Editing an antibody against an archaeal phosphoribosyl-ATP pyrophosphatase

The target is phosphoribosyl-ATP pyrophosphatase from Archaea, an enzyme of histidine biosynthesis, or possibly one domain of it. The binder is an antibody Fv with a heavy and a light chain.

Target sequence: MSGDGHDGDEVLDELFEVIESRKEELPDGSYTASLFTHEKGENAVLEKLGEETTELLLAAKDDDDEELAHEAADIVYHLLVLLSMKDMELADLRAELRKRR

Starting design: VH: QVQLVQSGAEVKKPGSSVKVSCKASGGTFRHYVFSWVRQAPGQGLEWMGGILTRFGAANYAQKFQGRVTITADESTSTAYMELSSLRSEDTAVYYCARDRNEYDFFTDYFGYGLEIWGQGTTVTVSS VL: QSALTQPASVSASPGQSITISCTGTSSDIGRYDSVSWYQQHPGKAPKLLIFDVSKRPSGVSHRFSGSKSGNTASLTISGLQAEDEADYYCSSLDSNFRAVFGTGTKVTVL

Here is the predicted structure of the unmutated complex.
């Protein structure tokens, strides 16, 4: 683990580990696991991202900070699922962001 | 304050189906799991299934797989439970209940700490 | 899948303490700290008394306490009062993150 002050993104690493665990184990009652086995394939997640983005814009327009945070978290979660579906890692996202410094 | 109001009592014939509604008020619907729990006369509580309302993701107890369908309508803050191929042993009070906490991506828990309960809907199956 | 096992009934006099057991398996109670307890008076919806094995929701009396050891959870009601006469149910998550209820215990205050 890097010691360069990433305190705020430890929760993202933990979430990604949970997502990866669900992808591998596929427990029957898990929403996350159901996304990996969905008959629509990755389109299930892509549709959710579209819906959540619309709700985020509405929450922002309505100045609903609580709903904005919920929608932002839902977007981040489904984005991480998509990365996992593509066999990408959170490190790939970090690498891309670092290029923009 | 959160309240769950269920649809009224129903009398049904064997072989038919029933759909019970559960309307949430108080603005806490879309990020929670809503469960359906039934109780036959003189019997215990039985978890039937639940739905993560925001994503429409349902999880059913194995006993009810194939006969129960749980859905949610975010625009009306209403959850629904439909039970098909009714038999006399399906006579019961049907409760909806909401989990205490919002759905947790890290745990995937359904039916965890059911804190808010509807008043119950009596369904009687008789010929 | 299978209901958690509880004693069918427990009786005691006012002021005494009782303990209700709830026995599952290593795949539910033994695996997760997800035990909840519910109180149900006749004709009423259940009321959550305990969650996360031992935590009380706001407004629930300190006379109610929960614990677990291995595959068995326990609800203790201390200082038993007449209004504690009710049915009590435990619940836990199973290995597929589904809730399962116990068989229920009728508490009678003598």
């Amino acid at each position: 683990m890097s010691g360069d002050g990433h305190d705020g993104d430890e929760v993202l690493d933990e979430l990604f580990e949970v997502i990866e665990s669900r992808k591998e184990e596929l427990p029957d009652g898990s929403y996350t696991a159901s996304l990996f086995t969905h008959e629509k394939g990755e389109n299930a997640v892509l549709e959710k991202l579209g819906e959540e983005t619309t709700e985020l814009l509405l929450a922002a327009k309505d100045d609903d900070d609580e709903e904005l945070a919920h929608e932002a978290a839902d977007i981040v979660y489904h984005l991480l699922v998509l990365l996992s579906m593509k066999d990408m890692e959170l490190a790939d996202l970090r690498a891309e962001l670092r290029k923009r410094r | 304050q959160v309240q769950l109001v269920q649809s009224g009592a129903e009398v049904k014939k064997p072989g038919s189906s029933v759909k019970v509604s559960c309307k949430a008020s108080g603005g806490t619907f879309r990020h929670y799991v809503f469960s359906w729990v039934r109780q036959a006369p003189g019997q215990g509580l039985e978890w039937m299934g639940g739905i993560l309302t925001r994503f429409g993701a349902a999880n059913y107890a194995q006993k009810f797989q194939g006969r129960v369908t749980i859905t949610a309508d975010e625009s009306t803050s209403t959850a629904y439970m439909e039970l098909s191929s009714l038999r006399s042993e399906d006579t019961a009070v049907y409760y909806c209940a909401r989990d205490r906490n919002e759905y947790d991506f890290f745990t995937d828990y359904f039916g965890y700490g059911l804190e808010i309960w509807g008043q119950g809907t009596t369904v009687t199956v008789s010929s | 899948q299978s209901a958690l096992t509880q004693p069918a009934s427990v009786s005691a006099s006012p002021g005494q303490s009782i303990t209700i057991s709830c026995t599952g398996t290593s795949s539910d109670i033994g695996r997760y700290d997800s035990v909840s307890w519910y109180q149900q008076h006749p004709g009423k919806a259940p009321k959550l008394l305990i969650f996360d094995v031992s935590k009380r929701p706001s407004g629930v009396s300190h006379r109610f306490s929960g614990s677990k050891s291995g595959n068995t959870a326990s609800l203790t009601i201390s200082g038993l009062q007449a209004e504690d006469e009710a049915d009590y149910y435990c619940s836990s998550l199973d290995s597929n993150f589904r809730a399962v209820f116990g068989t229920g215990t009728k508490v009678t205050v003598l």

The site is mostly helical. It includes a stretch of the target from Val11 to Arg22, a loop from Pro27 to Ser30 followed by Tyr31, and an acid-rich helix from Glu67 to His78. Antibody residues are marked heavy or light and numbered sequentially along each chain, without a standard antibody scheme.

Nothing here was measured: all structures and binding effects are a model's predictions. Each mutant is built from, and compared with, the best design so far, called the incumbent.

1. What does heavy Phe106Tyr do, where a CDR-H3 ring packs against target Val11, Glu14 and Leu15? The mutant scores level with the incumbent, which stays. Tyrosine still packs on Glu14 and Leu15 and forms hydrogen bonds with the backbone of Val11 and, through its own backbone, with target Arg22. The patch seems to accept a hydroxyl without rewarding it.

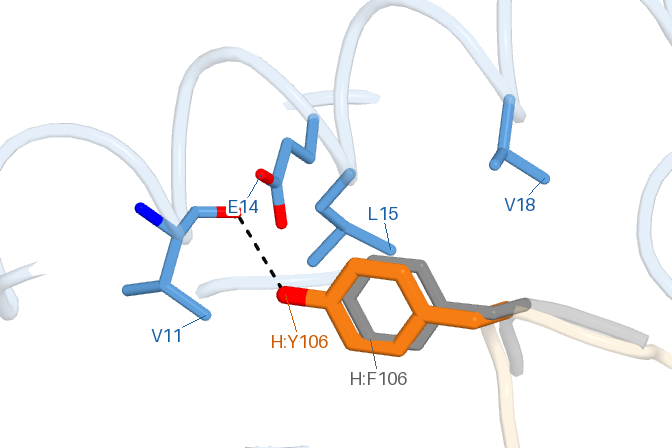
Heavy Phe106Tyr beside target Val11, Glu14, Leu15 and Val18, with the old side chain gray, the new one orange and the target's residues blue. Throughout, dashed lines are the polar contacts of just the one model drawn; the text follows the consensus of the predictions, so the two can differ.

2. Heavy Leu52 in CDR-H2 and heavy Tyr103 in CDR-H3 each graze target Tyr31, so how does heavy Leu52Ala/Tyr103Asn fare? It is predicted to diminish binding and is dropped. Neither smaller residue holds a steady contact, and heavy Phe55 loses its hold on target Lys48, Asp74 and His78. The larger side chains may brace the loops, though their separate roles are unresolved.

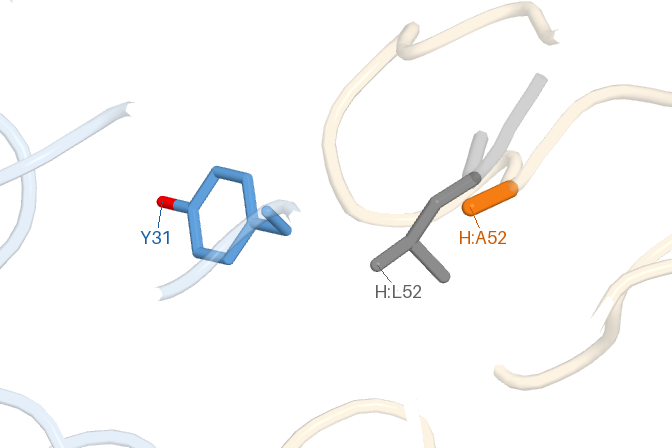
Heavy Leu52Ala beside target Tyr31.

3. What follows from heavy Glu102Phe, in CDR-H3, where the acid hydrogen-bonds to target His70 but lies near the like charge of target Glu66? Predicted binding is essentially unchanged, and the edit is not kept. The ring packs on His70, with both the repulsion and the hydrogen bond gone, while light Asn96 loses its bonds to the target loop. Gains and losses may cancel.

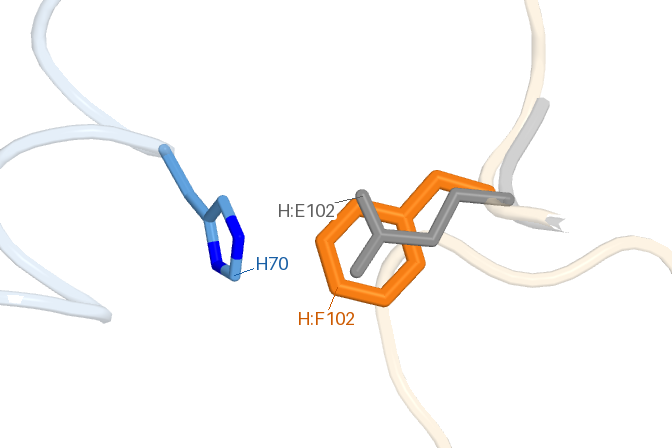
Heavy Glu102Phe beside target His70.

4. How does the design respond to heavy His31Tyr/Asp108Ser? In CDR-H1, heavy His31 bonds to target Glu67 and packs on His70; in CDR-H3, heavy Asp108 forms a salt bridge with target Arg22 and a hydrogen bond with Ser30. The mutant scores below the incumbent and is set aside. The tyrosine reproduces the histidine's contacts, but the serine makes no steady ones, and light Arg98 loses its salt bridge to target Asp28. Removing the acid is the likelier cause, although the edits are not tested apart.

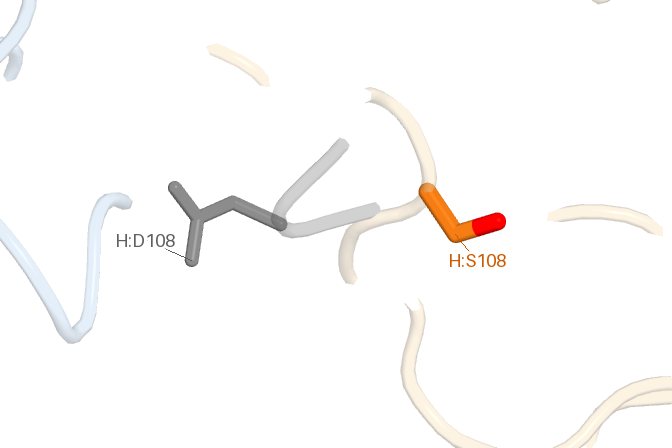
Heavy Asp108Ser, with the old binder laid onto the new pose and no target residue close enough to be drawn.

5. What comes of heavy Tyr103Lys/Thr107Val, at CDR-H3 positions that only brush target Tyr31 and Arg22, respectively? Predicted binding diminishes, so the incumbent stands. The mutant has no reliable pose, leaving no contacts to explain the result. It is, however, another setback that involves replacing heavy Tyr103.

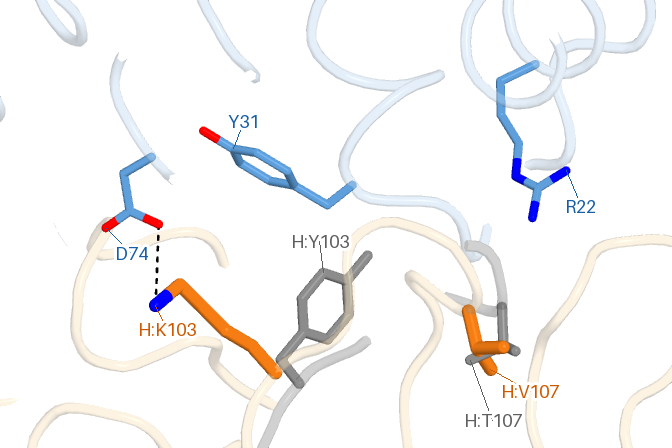
Heavy Tyr103Lys/Thr107Val with target Arg22, Tyr31 and Asp74.

6. What is the effect of heavy Thr107Ile/light Asn96Asp? The threonine skims target Arg22, while the CDR-L3 asparagine bonds to the backbone of target Asp28 and Gly29. This mutant roughly ties with the incumbent and is not adopted. Isoleucine remains at the margin, and aspartate keeps the bonds despite bringing a like charge near Asp28. Contacts with the target's backbone plausibly survive because the new side chain has nearly the same shape.

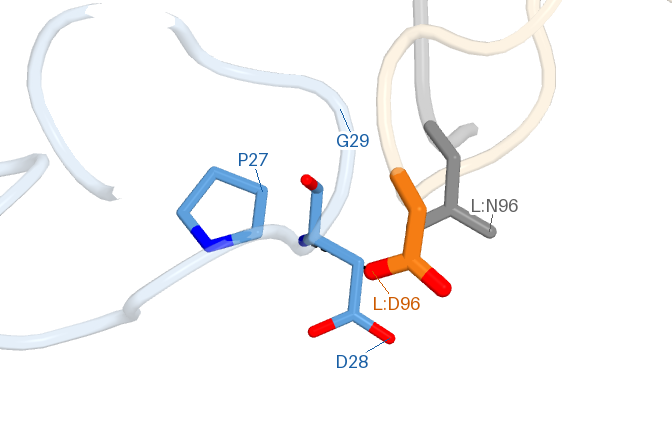
Light Asn96Asp beside target Pro27, Asp28 and Gly29.

7. Heavy Arg30 in CDR-H1 forms salt bridges with target Glu67 and Glu71, so what does heavy Arg30Tyr change? The score hardly moves, and arginine stays. Tyrosine packs on Glu67 and hydrogen-bonds to Glu71, which suggests that a large neutral hydrogen-bond donor can stand in for the positive charge.

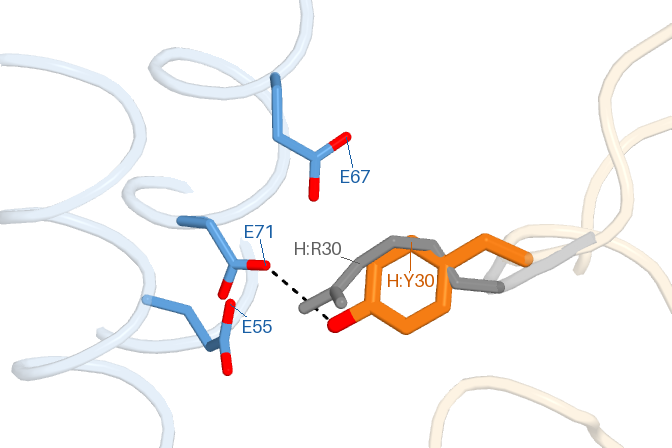
Heavy Arg30Tyr beside target Glu55, Glu67 and Glu71.

8. Where does heavy Phe55Ala/Asp108Asn lead? The CDR-H2 ring packs among target Tyr31, Lys48, Asp74 and His78, and the aspartate pairs with target Arg22. The edits are predicted to diminish binding and are discarded. Alanine retains only the Tyr31 contact and a backbone bond to Lys48. Asparagine hydrogen-bonds to target Arg22, Ser30 and Thr32 but cannot form a salt bridge. The missing ring, the missing charge or both could be responsible.

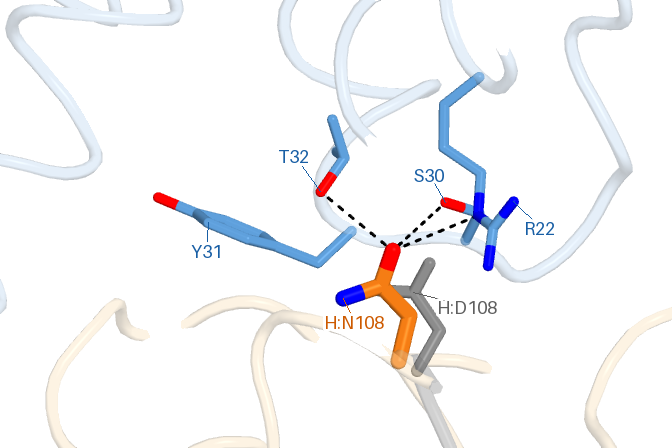
Heavy Asp108Asn beside target Arg22, Ser30, Tyr31 and Thr32.

9. What happens with heavy Phe106Gly/Thr107Ile, which replaces the ring on target Val11, Glu14 and Leu15 and its neighbor at the edge of Arg22? The mutant scores far below the incumbent and is rejected. No dependable pose emerges. Since the same isoleucine is tolerated in mutant 6, suspicion falls on glycine, which removes a hydrophobic side chain and may loosen CDR-H3.

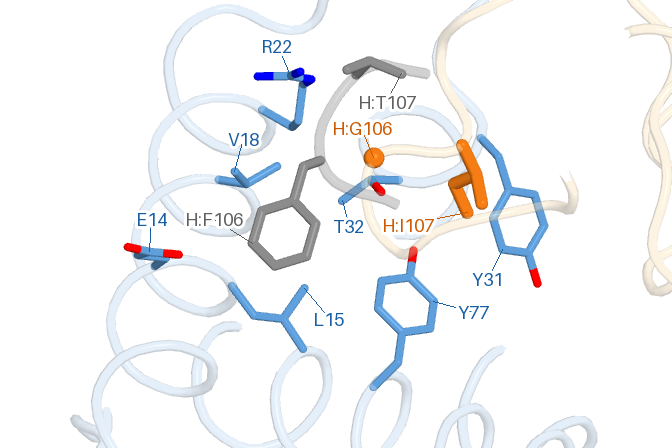
Heavy Phe106Gly/Thr107Ile with target residues including Glu14, Leu15, Val18 and Arg22.

10. How does heavy Tyr103Arg/light Phe97Leu compare? The tyrosine lightly touches target Tyr31, and the CDR-L3 phenylalanine lies across target Arg22, Pro27, Gly29 and Ser30. Binding is predicted to diminish, and neither edit is retained. Arginine finds no steady partner, and leucine reaches only Pro27 and Gly29. A broad ring may cover this loop better, but the change at heavy position 103 could equally explain the decline.

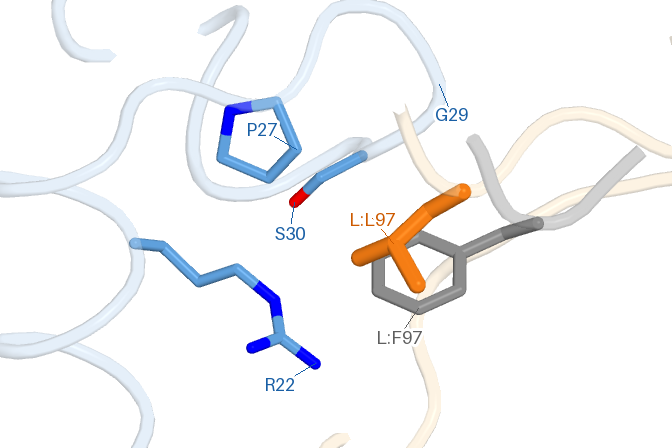
Light Phe97Leu beside target Arg22, Pro27, Gly29 and Ser30.

11. What does heavy Ala57Gly do, given that this CDR-H2 methyl group rests on target Tyr31? The mutant scores about even with the incumbent, so alanine remains. Glycine makes only a glancing contact with Tyr31, implying that the methyl contributes little.

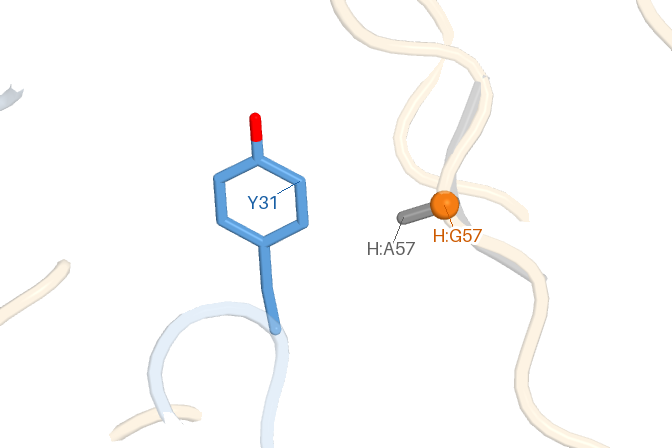
Heavy Ala57Gly beside target Tyr31.

12. What results from heavy His31Arg/Glu102Asp/Phe106Leu? The histidine contacts target Glu67 and His70, the glutamate also bonds to His70, and the phenylalanine covers the target's Val11 and Leu15 patch. The combination is predicted to diminish binding sharply and goes no further. Without a trustworthy pose, no single edit can be blamed. As in mutant 9, though, a large drop accompanies loss of the ring at heavy position 106.

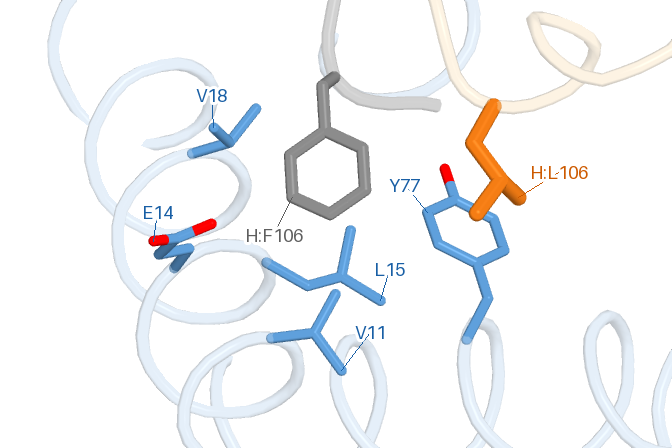
Heavy Phe106Leu, with the mutant laid onto the earlier design's pose, beside target Val11, Glu14, Leu15, Val18 and Tyr77.

13. Light Arg98 in CDR-L3 forms a salt bridge with target Asp28, so how does light Arg98Lys fare? It is predicted to boost binding, and the mutant becomes the incumbent. Lysine preserves the bridge and also packs against target Asp28 and Gly29. Its slimmer tip probably lets it settle closer to the loop while supplying the same charge.

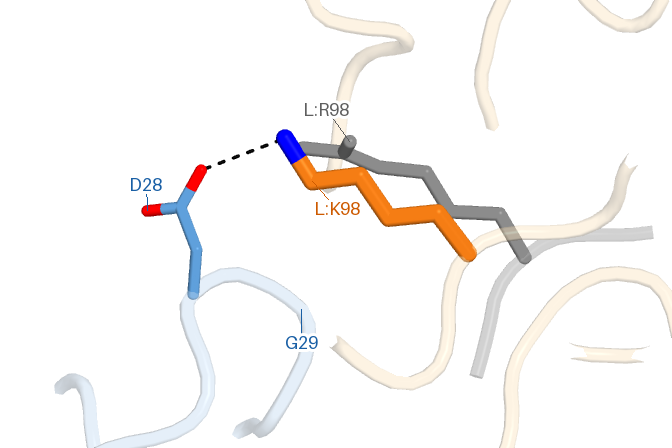
Light Arg98Lys beside target Asp28 and Gly29.

14. What about heavy Leu52Ile/Thr53Val in CDR-H2, where the leucine now packs on target Tyr31 and the threonine has no steady contact? The mutant scores above the incumbent and takes its place. Isoleucine still packs on Tyr31, and valine stays uninvolved. Heavy Arg30 gains a contact with target Glu55, while heavy Arg54 loses its bridge to target Glu71 and heavy Asp108 its bonds to target Thr32. These shifts do not clearly explain the gain; the pair may instead help shape the loop.

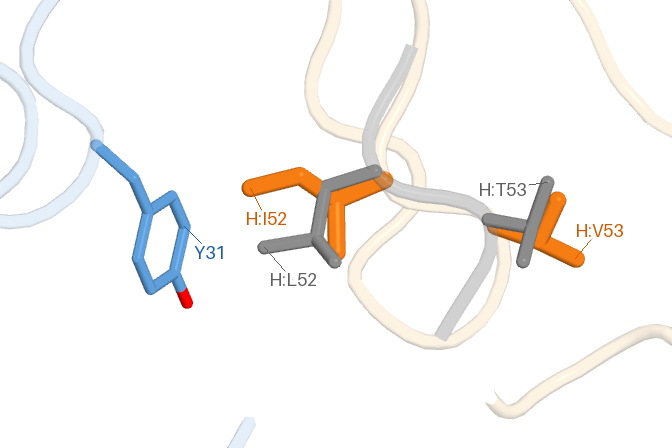
Heavy Leu52Ile/Thr53Val with target Tyr31.

15. What is the effect of heavy Tyr112Ala, at a CDR-H3 position with no lasting target contact? Predicted binding holds steady, and the edit is not carried forward. Alanine makes no contact either, so this ring appears dispensable for the modelled interface.

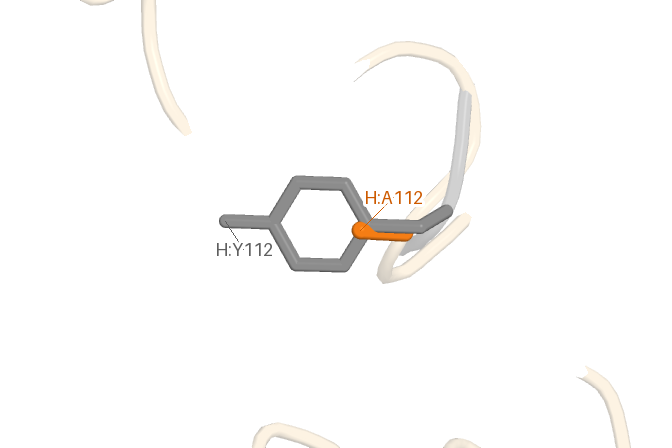
Heavy Tyr112Ala, with no target residue close enough to be drawn.

16. What do the edits heavy Asn101Asp/heavy Phe105Leu/light Ser34Ala do together? The CDR-H3 phenylalanine packs on target Asp74 and Tyr77, whereas the asparagine in that loop and the serine in CDR-L1 have no steady target contact. They are predicted to boost binding, and all pass into the new incumbent. Leucine keeps only Tyr77, and the other two positions remain out of contact. Heavy Tyr103 gains a hydrogen bond to the backbone of target Tyr31 as heavy Asp108 loses one. CDR-H3 may seat better, but no individual edit can take the credit.

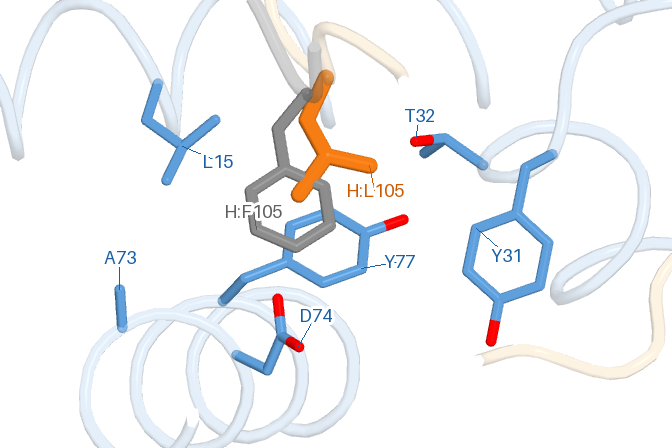
Heavy Phe105Leu beside target residues including Leu15, Tyr31, Asp74 and Tyr77.

17. How does heavy Phe55Leu fare, where the CDR-H2 ring packs on target Tyr31, Asp74 and His78? This mutant scores below the incumbent, so phenylalanine stays. Leucine keeps Tyr31 and the backbone bond to target Lys48 but misses Asp74 and His78, and heavy Ile52 slips off Tyr31. As with alanine in mutant 8, a smaller side chain seems unable to span this site.

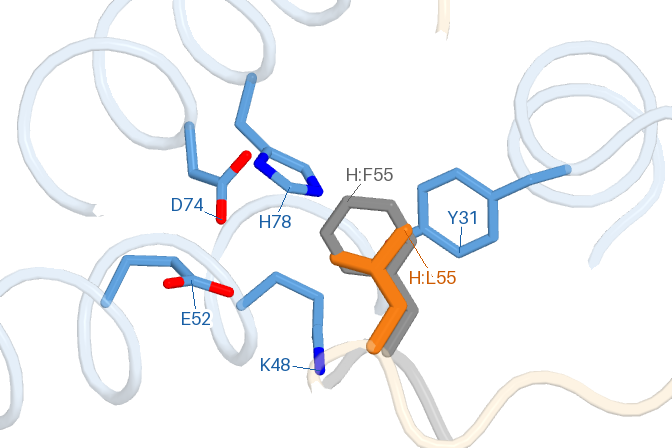
Heavy Phe55Leu beside target Tyr31, Lys48, Glu52, Asp74 and His78.

The best design overall is mutant 16, which carries heavy Leu52Ile/Thr53Val/Asn101Asp/Phe105Leu and light Ser34Ala/Arg98Lys. It scores far above the starting design, and its interface is predicted with confidence.

Final design: VH: QVQLVQSGAEVKKPGSSVKVSCKASGGTFRHYVFSWVRQAPGQGLEWMGGIIVRFGAANYAQKFQGRVTITADESTSTAYMELSSLRSEDTAVYYCARDRDEYDLFTDYFGYGLEIWGQGTTVTVSS VL: QSALTQPASVSASPGQSITISCTGTSSDIGRYDAVSWYQQHPGKAPKLLIFDVSKRPSGVSHRFSGSKSGNTASLTISGLQAEDEADYYCSSLDSNFKAVFGTGTKVTVL

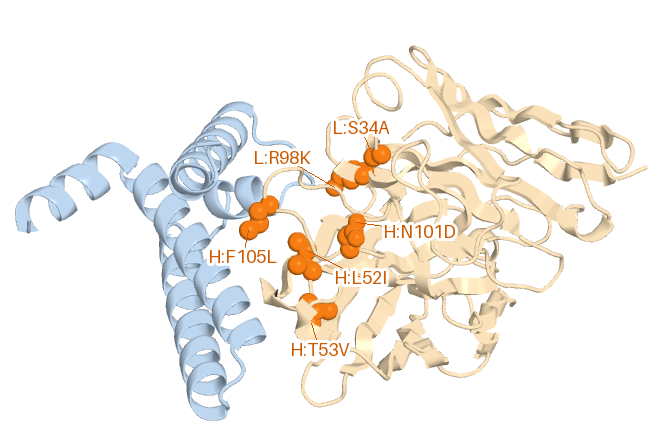
The whole final complex, with the target pale blue, the binder pale orange and the side chains that differ from the start as orange spheres.

What does this target want from a binder? The predictions favor an aromatic ring at heavy 55, spanning target Tyr31, Asp74 and His78, and phenylalanine or tyrosine at heavy 106, against the target's Val11, Glu14 and Leu15. They also favor lysine at light 98, opposite target Asp28. Evidence from combined edits supports aspartate at heavy 108 for target Arg22, phenylalanine at light 97 over the target loop, and tyrosine at heavy 103 with isoleucine at heavy 52 around target Tyr31. Leucine at heavy 105 suffices for target Tyr77.

There is more freedom at heavy 30, 57, 102, 107 and 112 and at light 96, where some replacements leave predicted binding about the same. The predictions argue against giving up the ring at heavy 55 and, less directly, against removing the rings at heavy 103, heavy 106 and light 97 or neutralizing the acid at heavy 108.